Side-chain changes in a minibinder against TusA

A cysteine in an exposed loop, with a proline beside it, was the most distinctive residue of this site on the bacterial sulfurtransferase TusA. Neighboring helices supplied the rest of the surface, a mixture of hydrophobic and charged side chains.

The target sequence: MAQSVQADKVVDARGAQCPGPLVELVRAIKEVPIGAVVELWTQEPRTKDDAKAWCERAGHEFLGAFPADGYERVLVRRTK

The starting binder, 81 residues long: HFHLHNLPAGLFETEYEGEKVGGPYFLQLGERYYVAVYDATSEYSEEPRYAVLVFDEDRDFVWEREMTEREADRFLDRLLQ

The two are predicted to dock like this:
Amino acid sequence: MAQSVQADKVVDARGAQCPGPLVELVRAIKEVPIGAVVELWTQEPRTKDDAKAWCERAGHEFLGAFPADGYERVLVRRTK
Amino acid sequence: HFHLHNLPAGLFETEYEGEKVGGPYFLQLGERYYVAVYDATSEYSEEPRYAVLVFDEDRDFVWEREMTEREADRFLDRLLQ
Repeated sequence: MAQSVQADKVVDARGAQCPGPLVELVRAIKEVPIGAVVELWTQEPRTKDDAKAWCERAGHEFLGAFPADGYERVLVRRTK
Repeated sequence: HFHLHNLPAGLFETEYEGEKVGGPYFLQLGERYYVAVYDATSEYSEEPRYAVLVFDEDRDFVWEREMTEREADRFLDRLLQ
């Protein structure tokens, strides 16, 4: 069900340590239209929590973090 | 190696949650983001604590973490590599 959300842009931040994945996520959100979904790939376990906190502060939608083979897919929708 | 007190103070200020933030310490690391460090020590802290904030090249908030001095020194040292 949650995995039916389609990403409009994929950002590969695997291998990056904090704050690298968040820096890439924020940049990508600014590059997509309002309403678009960015999917961030990360191997840093804290990324999902950091992304959720960032969404709450920046006013975007945290859609979730989903497992993949050896990394996580963190999905965020730009709402403004 | 890299010491918090060697950074120029007050070179960068921005707003975070409606409050102006900036540190006595400021560092631009490359063209991609800025790091501000300020004293977050409370009366309940057993040692100095620092809030480390990261902003992107547009000076928009990206990330924050509260750290001990040792943790902040190691974090900043890693970023300078």

Every structure and outcome described here was computed, and none was measured.

In the starting model, the binder's fourth strand lay across the site, with V62 against the target's L22, V23 and V26, and W63 against its C18, P19, L22 and D50. An acidic binder loop faced the target's R27 and K30, while the binder's helix reached the cysteine loop. Each design below changed the best binder so far, called the baseline.

Changing F to W at position 61, in the loop before the fourth strand, was predicted to boost binding. The phenylalanine had rested on the target's R57 and made a backbone hydrogen bond to its W54. Tryptophan kept both interactions and also packed against W54, probably because its larger ring covered more of that helix. The change entered the baseline.

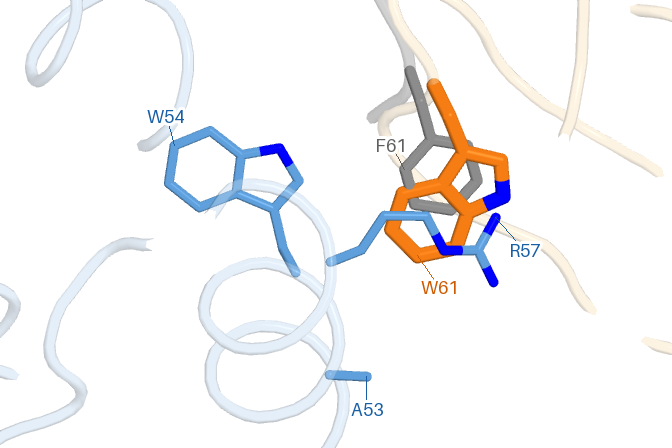
F to W at position 61, with the old side chain in gray, the new one in orange and target residues A53, W54 and R57 in blue. The close-ups each come from a single predicted structure, whose polar contacts are dashed; a bond that most other predictions lack is treated as absent in the text.

A design combining R to I at position 49, D to E at 60 and W to Y at 61 was far inferior by the score. Of these loop residues, R49 had no stable contact, D60 paired with the target's K30, and W61 covered its W54 and R57. The new binder could not be placed reliably, leaving the cause unresolved.

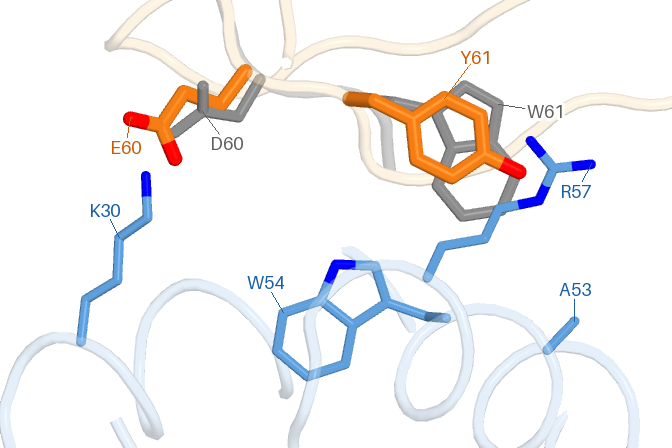
W to Y at position 61 and D to E at 60, near target K30, W54 and R57.

E to F at position 64, on the fourth strand, was predicted to diminish binding. The glutamate had only grazed the target's R57, and phenylalanine found no lasting partner. Binder V62 gained contact with target W54, but binder Y16 and E17 lost R57, and D60 lost K30. An acid may have suited the arginine's surroundings better than a nonpolar ring.

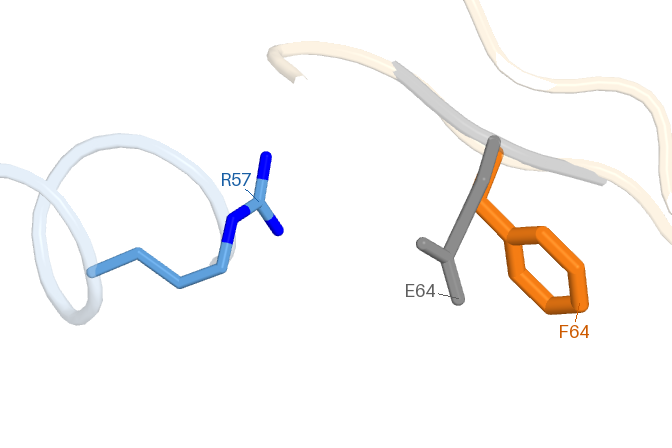
E to F at position 64, beside target R57.

Together, E to W at position 17 and R to S at 78 proved inferior by the score. The loop glutamate had formed a salt bridge with target R57, while the helix arginine had touched target Q17 and hydrogen-bonded to the backbone of C18. Neither replacement held a contact, so either loss could have mattered.

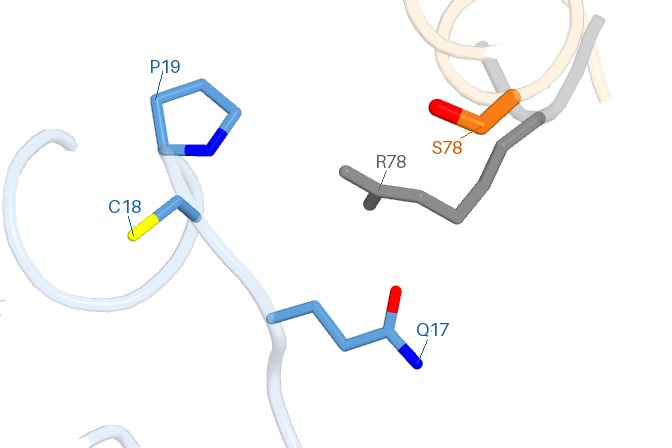
R to S at position 78, with target Q17, C18 and P19.

With W to K at position 61, predicted binding diminished. Lysine lay along the target's R57 and made a backbone hydrogen bond to it, but gave up W54. Binder Y16 and E17 also parted from R57, and V62 from target L22. A flexible, positive chain was probably a poor substitute for a ring beside an arginine.

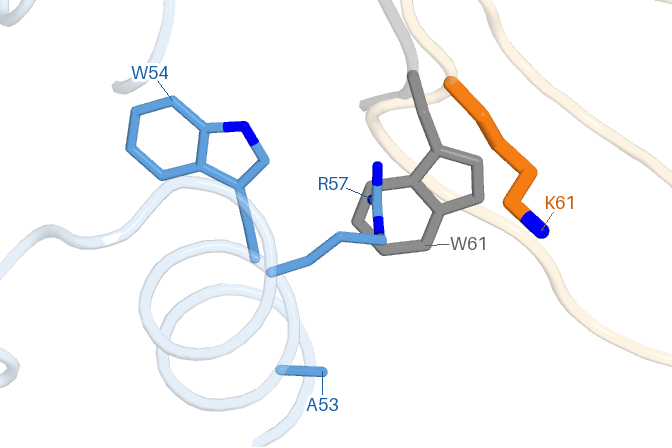
W to K at position 61, facing target A53, W54 and R57.

Pairing D to N at position 60 with F to Y at 75 was predicted to diminish binding sharply. The first change removed a charge facing the target's K30, and the second added a hydroxyl to a helix residue that had packed against its P19. Both were plausible costs, but no dependable model of the complex emerged to separate them.

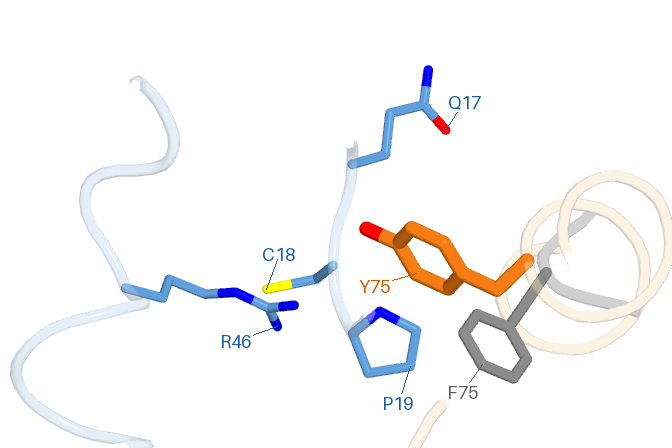
F to Y at position 75, near target Q17, C18, P19 and R46.

W to Q at position 61 gave a design inferior by the score. Glutamine only brushed the target's W54 and R57, where tryptophan had packed and hydrogen-bonded. Binder Y16, E17 and V62 lost the same contacts as with lysine. Since glutamine is neutral, the missing ring seemed a better common explanation than charge.

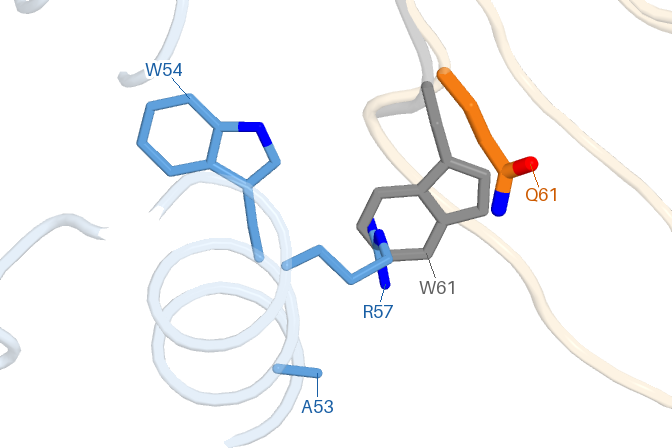
W to Q at position 61, alongside target A53, W54 and R57.

Making R to D at position 32, W to E at 61 and V to D at 62 greatly diminished predicted binding. On the second strand, R32 had sat near the like charge of target R27, so an acid there was chemically reasonable. However, the other changes removed the ring at 61 and put a charge against the target's hydrophobic L22, V23 and V26. The binder's placement became uncertain, and no single change could be blamed.

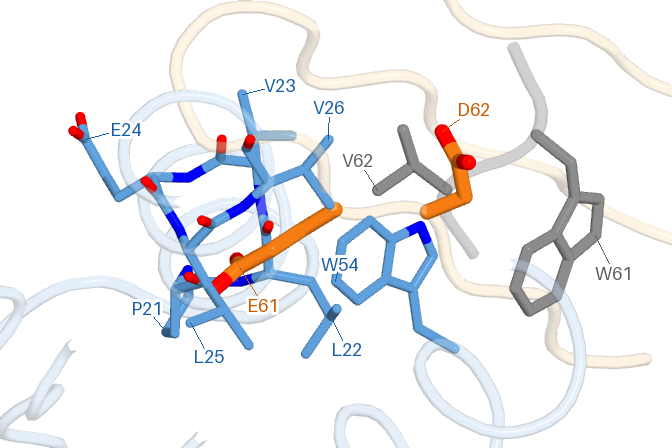
V to D at position 62 and W to E at 61, overlaid on the earlier pose near target L22, V23, V26 and W54.

R to W at position 78 was inferior by the score. Tryptophan settled on the target's P19 and G20, giving up the arginine's contact with Q17 and hydrogen bond to the C18 backbone. Binder V54 lost target P19, D60 lost K30, and W61 lost its hydrogen bond to W54, suggesting that the bulky ring had shifted the wider interface.

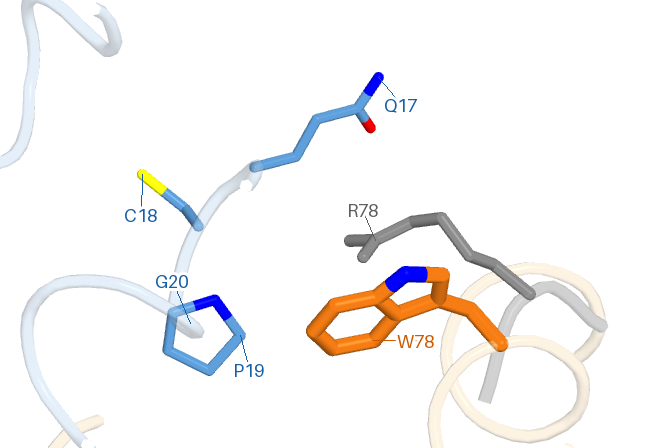
R to W at position 78, by target Q17, C18, P19 and G20.

The loop changes L to F at position 11, K to Y at 20 and W to F at 61 were together predicted to diminish binding. Positions 11 and 20 had no persistent target contact before or after. F61 retained the target's R57 but not W54, a possible explanation, although indirect effects of the other changes could not be excluded.

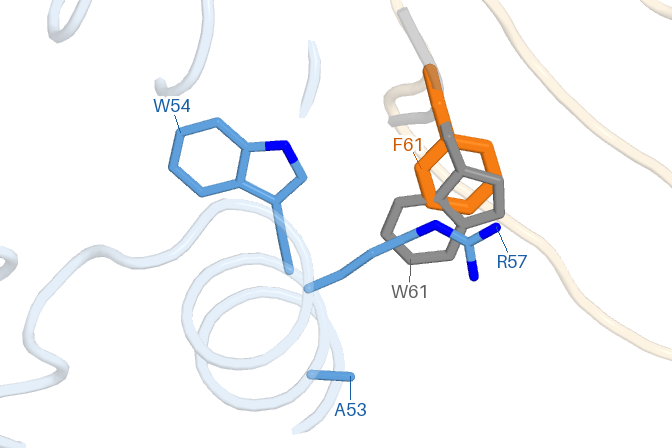
W to F at position 61, with target A53, W54 and R57.

Q to Y at position 28 with L to K at 29 was predicted to boost binding greatly. Neither original residue had engaged the target steadily. From the first strand, tyrosine now packed against target V23, E24 and R27 and hydrogen-bonded to E24. The adjacent loop lysine formed a salt bridge with E24, despite lying against the positive R27. Binder L79 also reached target P19, while binder E17 and D60 lost their salt bridges. Broader coverage of the target helix probably outweighed those losses, and both changes were carried forward.

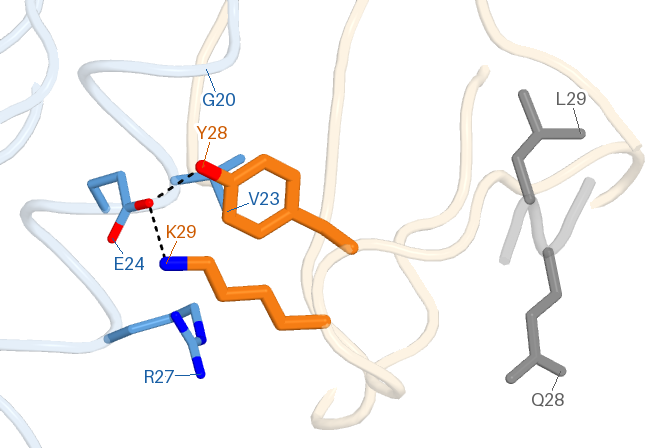
Q to Y at position 28 and L to K at 29, with the old binder overlaid on the new pose near target G20, V23, E24 and R27.

A design with P to T at position 24, K to N at 29 and E to H at 31 was superior by the score. Binder position 24 stayed out of the interface. N29 kept only a faint touch on target E24, and H31, on the second strand, packed against target R27 where glutamate had formed a salt bridge. Binder Y28 gained target G20, and D60 regained K30. Better packing may have compensated for the lost charge pairs, and all three changes joined the baseline.

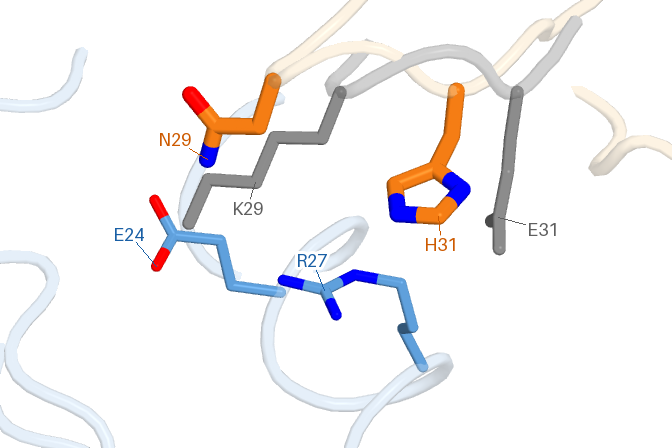
K to N at position 29 and E to H at 31, beside target E24 and R27.

Predicted binding diminished after W to V at position 63. Tryptophan had spanned the target's C18, P19, L22 and D50, with a hydrogen bond to D50, whereas valine reached only P19 and L22. Binder F26 and R65 picked up contacts, but W61 no longer packed against target W54 and E64 lost its salt bridge to R57. This spot appeared to favor a large ring able to donate a hydrogen bond.

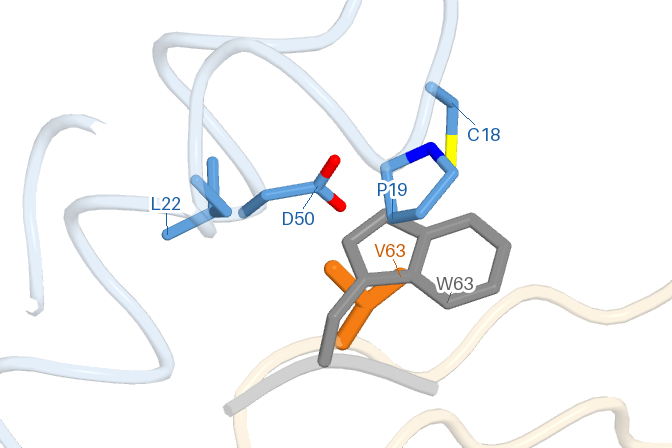
W to V at position 63, among target C18, P19, L22 and D50.

The combination of Y to S at position 28, D to N at 56 and W to D at 61 was far inferior by the score. Serine scarcely reached the helix that tyrosine had covered, and asparagine lost the salt bridge to target K30. D61 gained a salt bridge to target R57 but stopped packing against A53 and W54, while binder V54 and L79 left P19. The new charge pair apparently could not offset so much lost contact.

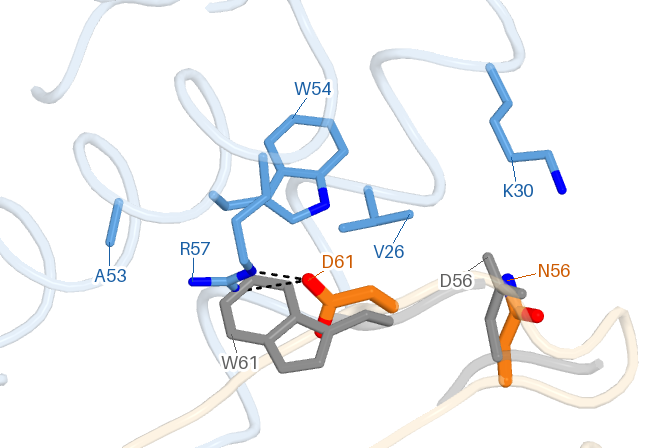
W to D at position 61 and D to N at 56, near target K30, A53, W54 and R57.

Made alone, W to F at position 61 left the design about level with the baseline by the score. Phenylalanine lost the target's A53 but kept the packing against W54 and R57 and the backbone hydrogen bond. Tryptophan's earlier advantage therefore seemed to depend on the surrounding interface. The baseline kept W61.

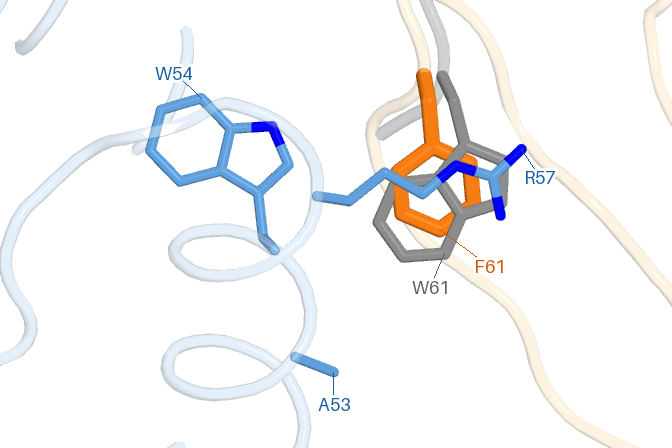
W to F at position 61, next to target A53, W54 and R57.

D to S at position 58 plus L to P at 79 was predicted to diminish binding. Serine lost the salt bridge to target K30, and proline lost contact with target P19. Binder L80 took up contact with P19, but V54, W61 and V62 each lost an interaction. The missing charge or proline's tendency to distort a helix could have been responsible.

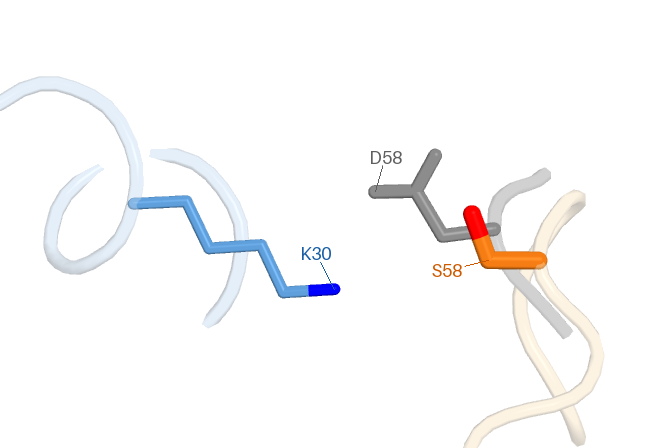
D to S at position 58, opposite target K30.

Changing Y to N at position 28, V to D at 62 and R to T at 78 produced a design far inferior by the score. The old residues had touched, respectively, the target's helix around E24, its hydrophobic patch and its cysteine loop. No trustworthy arrangement was found for the new complex. Burying an aspartate at 62 was again a suspect, though that change was never made alone.

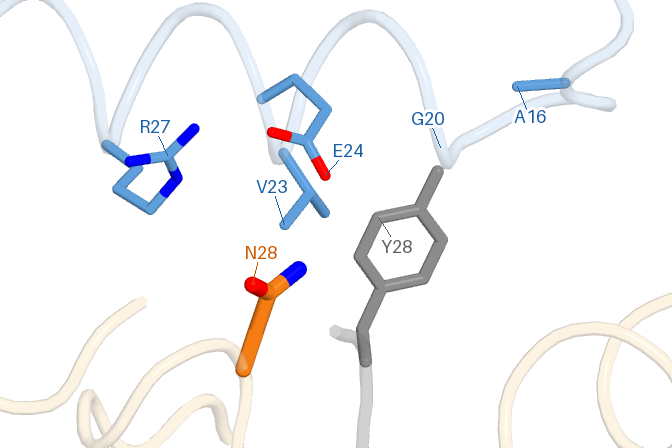
Y to N at position 28, near target G20, V23, E24 and R27.

D to W at position 60 together with R to Q at 65 was predicted to diminish binding severely. D60 had paired with target K30, and R65, on the fourth strand, with target D50 while resting against the like-charged R46. Neutral replacements could form neither salt bridge, but the modelled complex was too uncertain to show what they did instead.

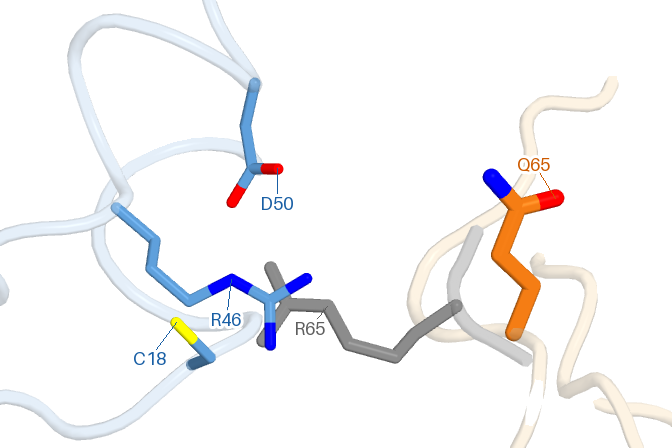
R to Q at position 65, overlaid on the earlier pose near target C18, R46 and D50.

D to K at position 56 came out inferior by the score. The loop aspartate had formed a salt bridge with the target's K30, and lysine made no stable contact. Binder D58 also lost K30, and W61 lost its hold on target W54, as though repulsion had displaced the loop.

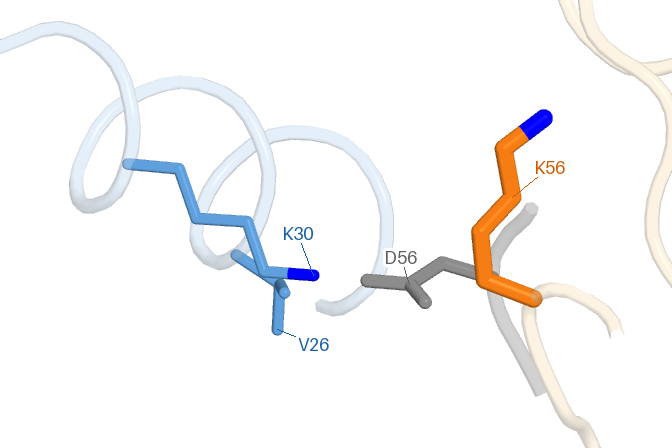
D to K at position 56, with target V26 and K30.

The best design overall carried T24, Y28, N29, H31 and W61 in place of the starting residues. It was far superior to the start by the score, and its interface was predicted with confidence.

Its sequence: HFHLHNLPAGLFETEYEGEKVGGTYFLYNGHRYYVAVYDATSEYSEEPRYAVLVFDEDRDWVWEREMTEREADRFLDRLLQ

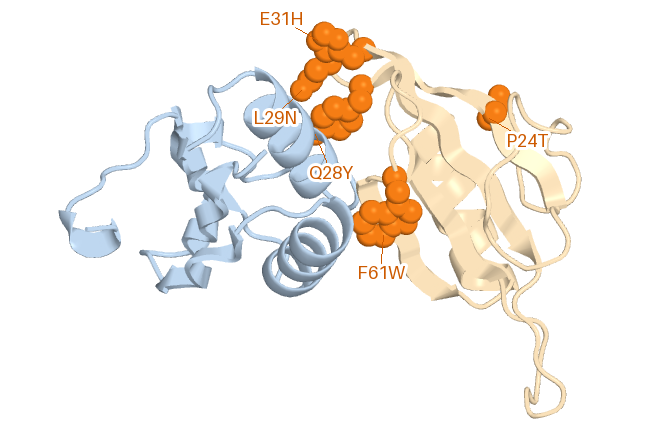
The whole final complex, with the target in pale blue, the binder in pale orange and the side chains that differ from the start as orange spheres.

The predictions favored a hydrophobic center at binder positions 61 to 63. That meant tryptophan at 61 against target W54 and R57, with phenylalanine comparable in the final setting, a nonpolar residue such as valine at 62 against L22, V23 and V26, and tryptophan at 63 reaching from the cysteine loop to D50. They also favored covering the target helix from G20 to R27, here with tyrosine at 28 and histidine at 31, although each arrived alongside other changes.

Around that center, the preferred designs kept aspartates at 56, 58 and 60 facing target K30, glutamate at 64 near R57, and arginine at 65 paired with D50. Nonpolar residues at 54, 75 and 79 surrounded the target's P19, and arginine at 78 bonded to the C18 backbone. Single changes argued against lysine or glutamine at 61, a small residue at 63, a positive charge at 56, and large aromatics at 64 or 78. An acid at 62 and proline at 79 also looked worth avoiding, on the weaker evidence of combined changes.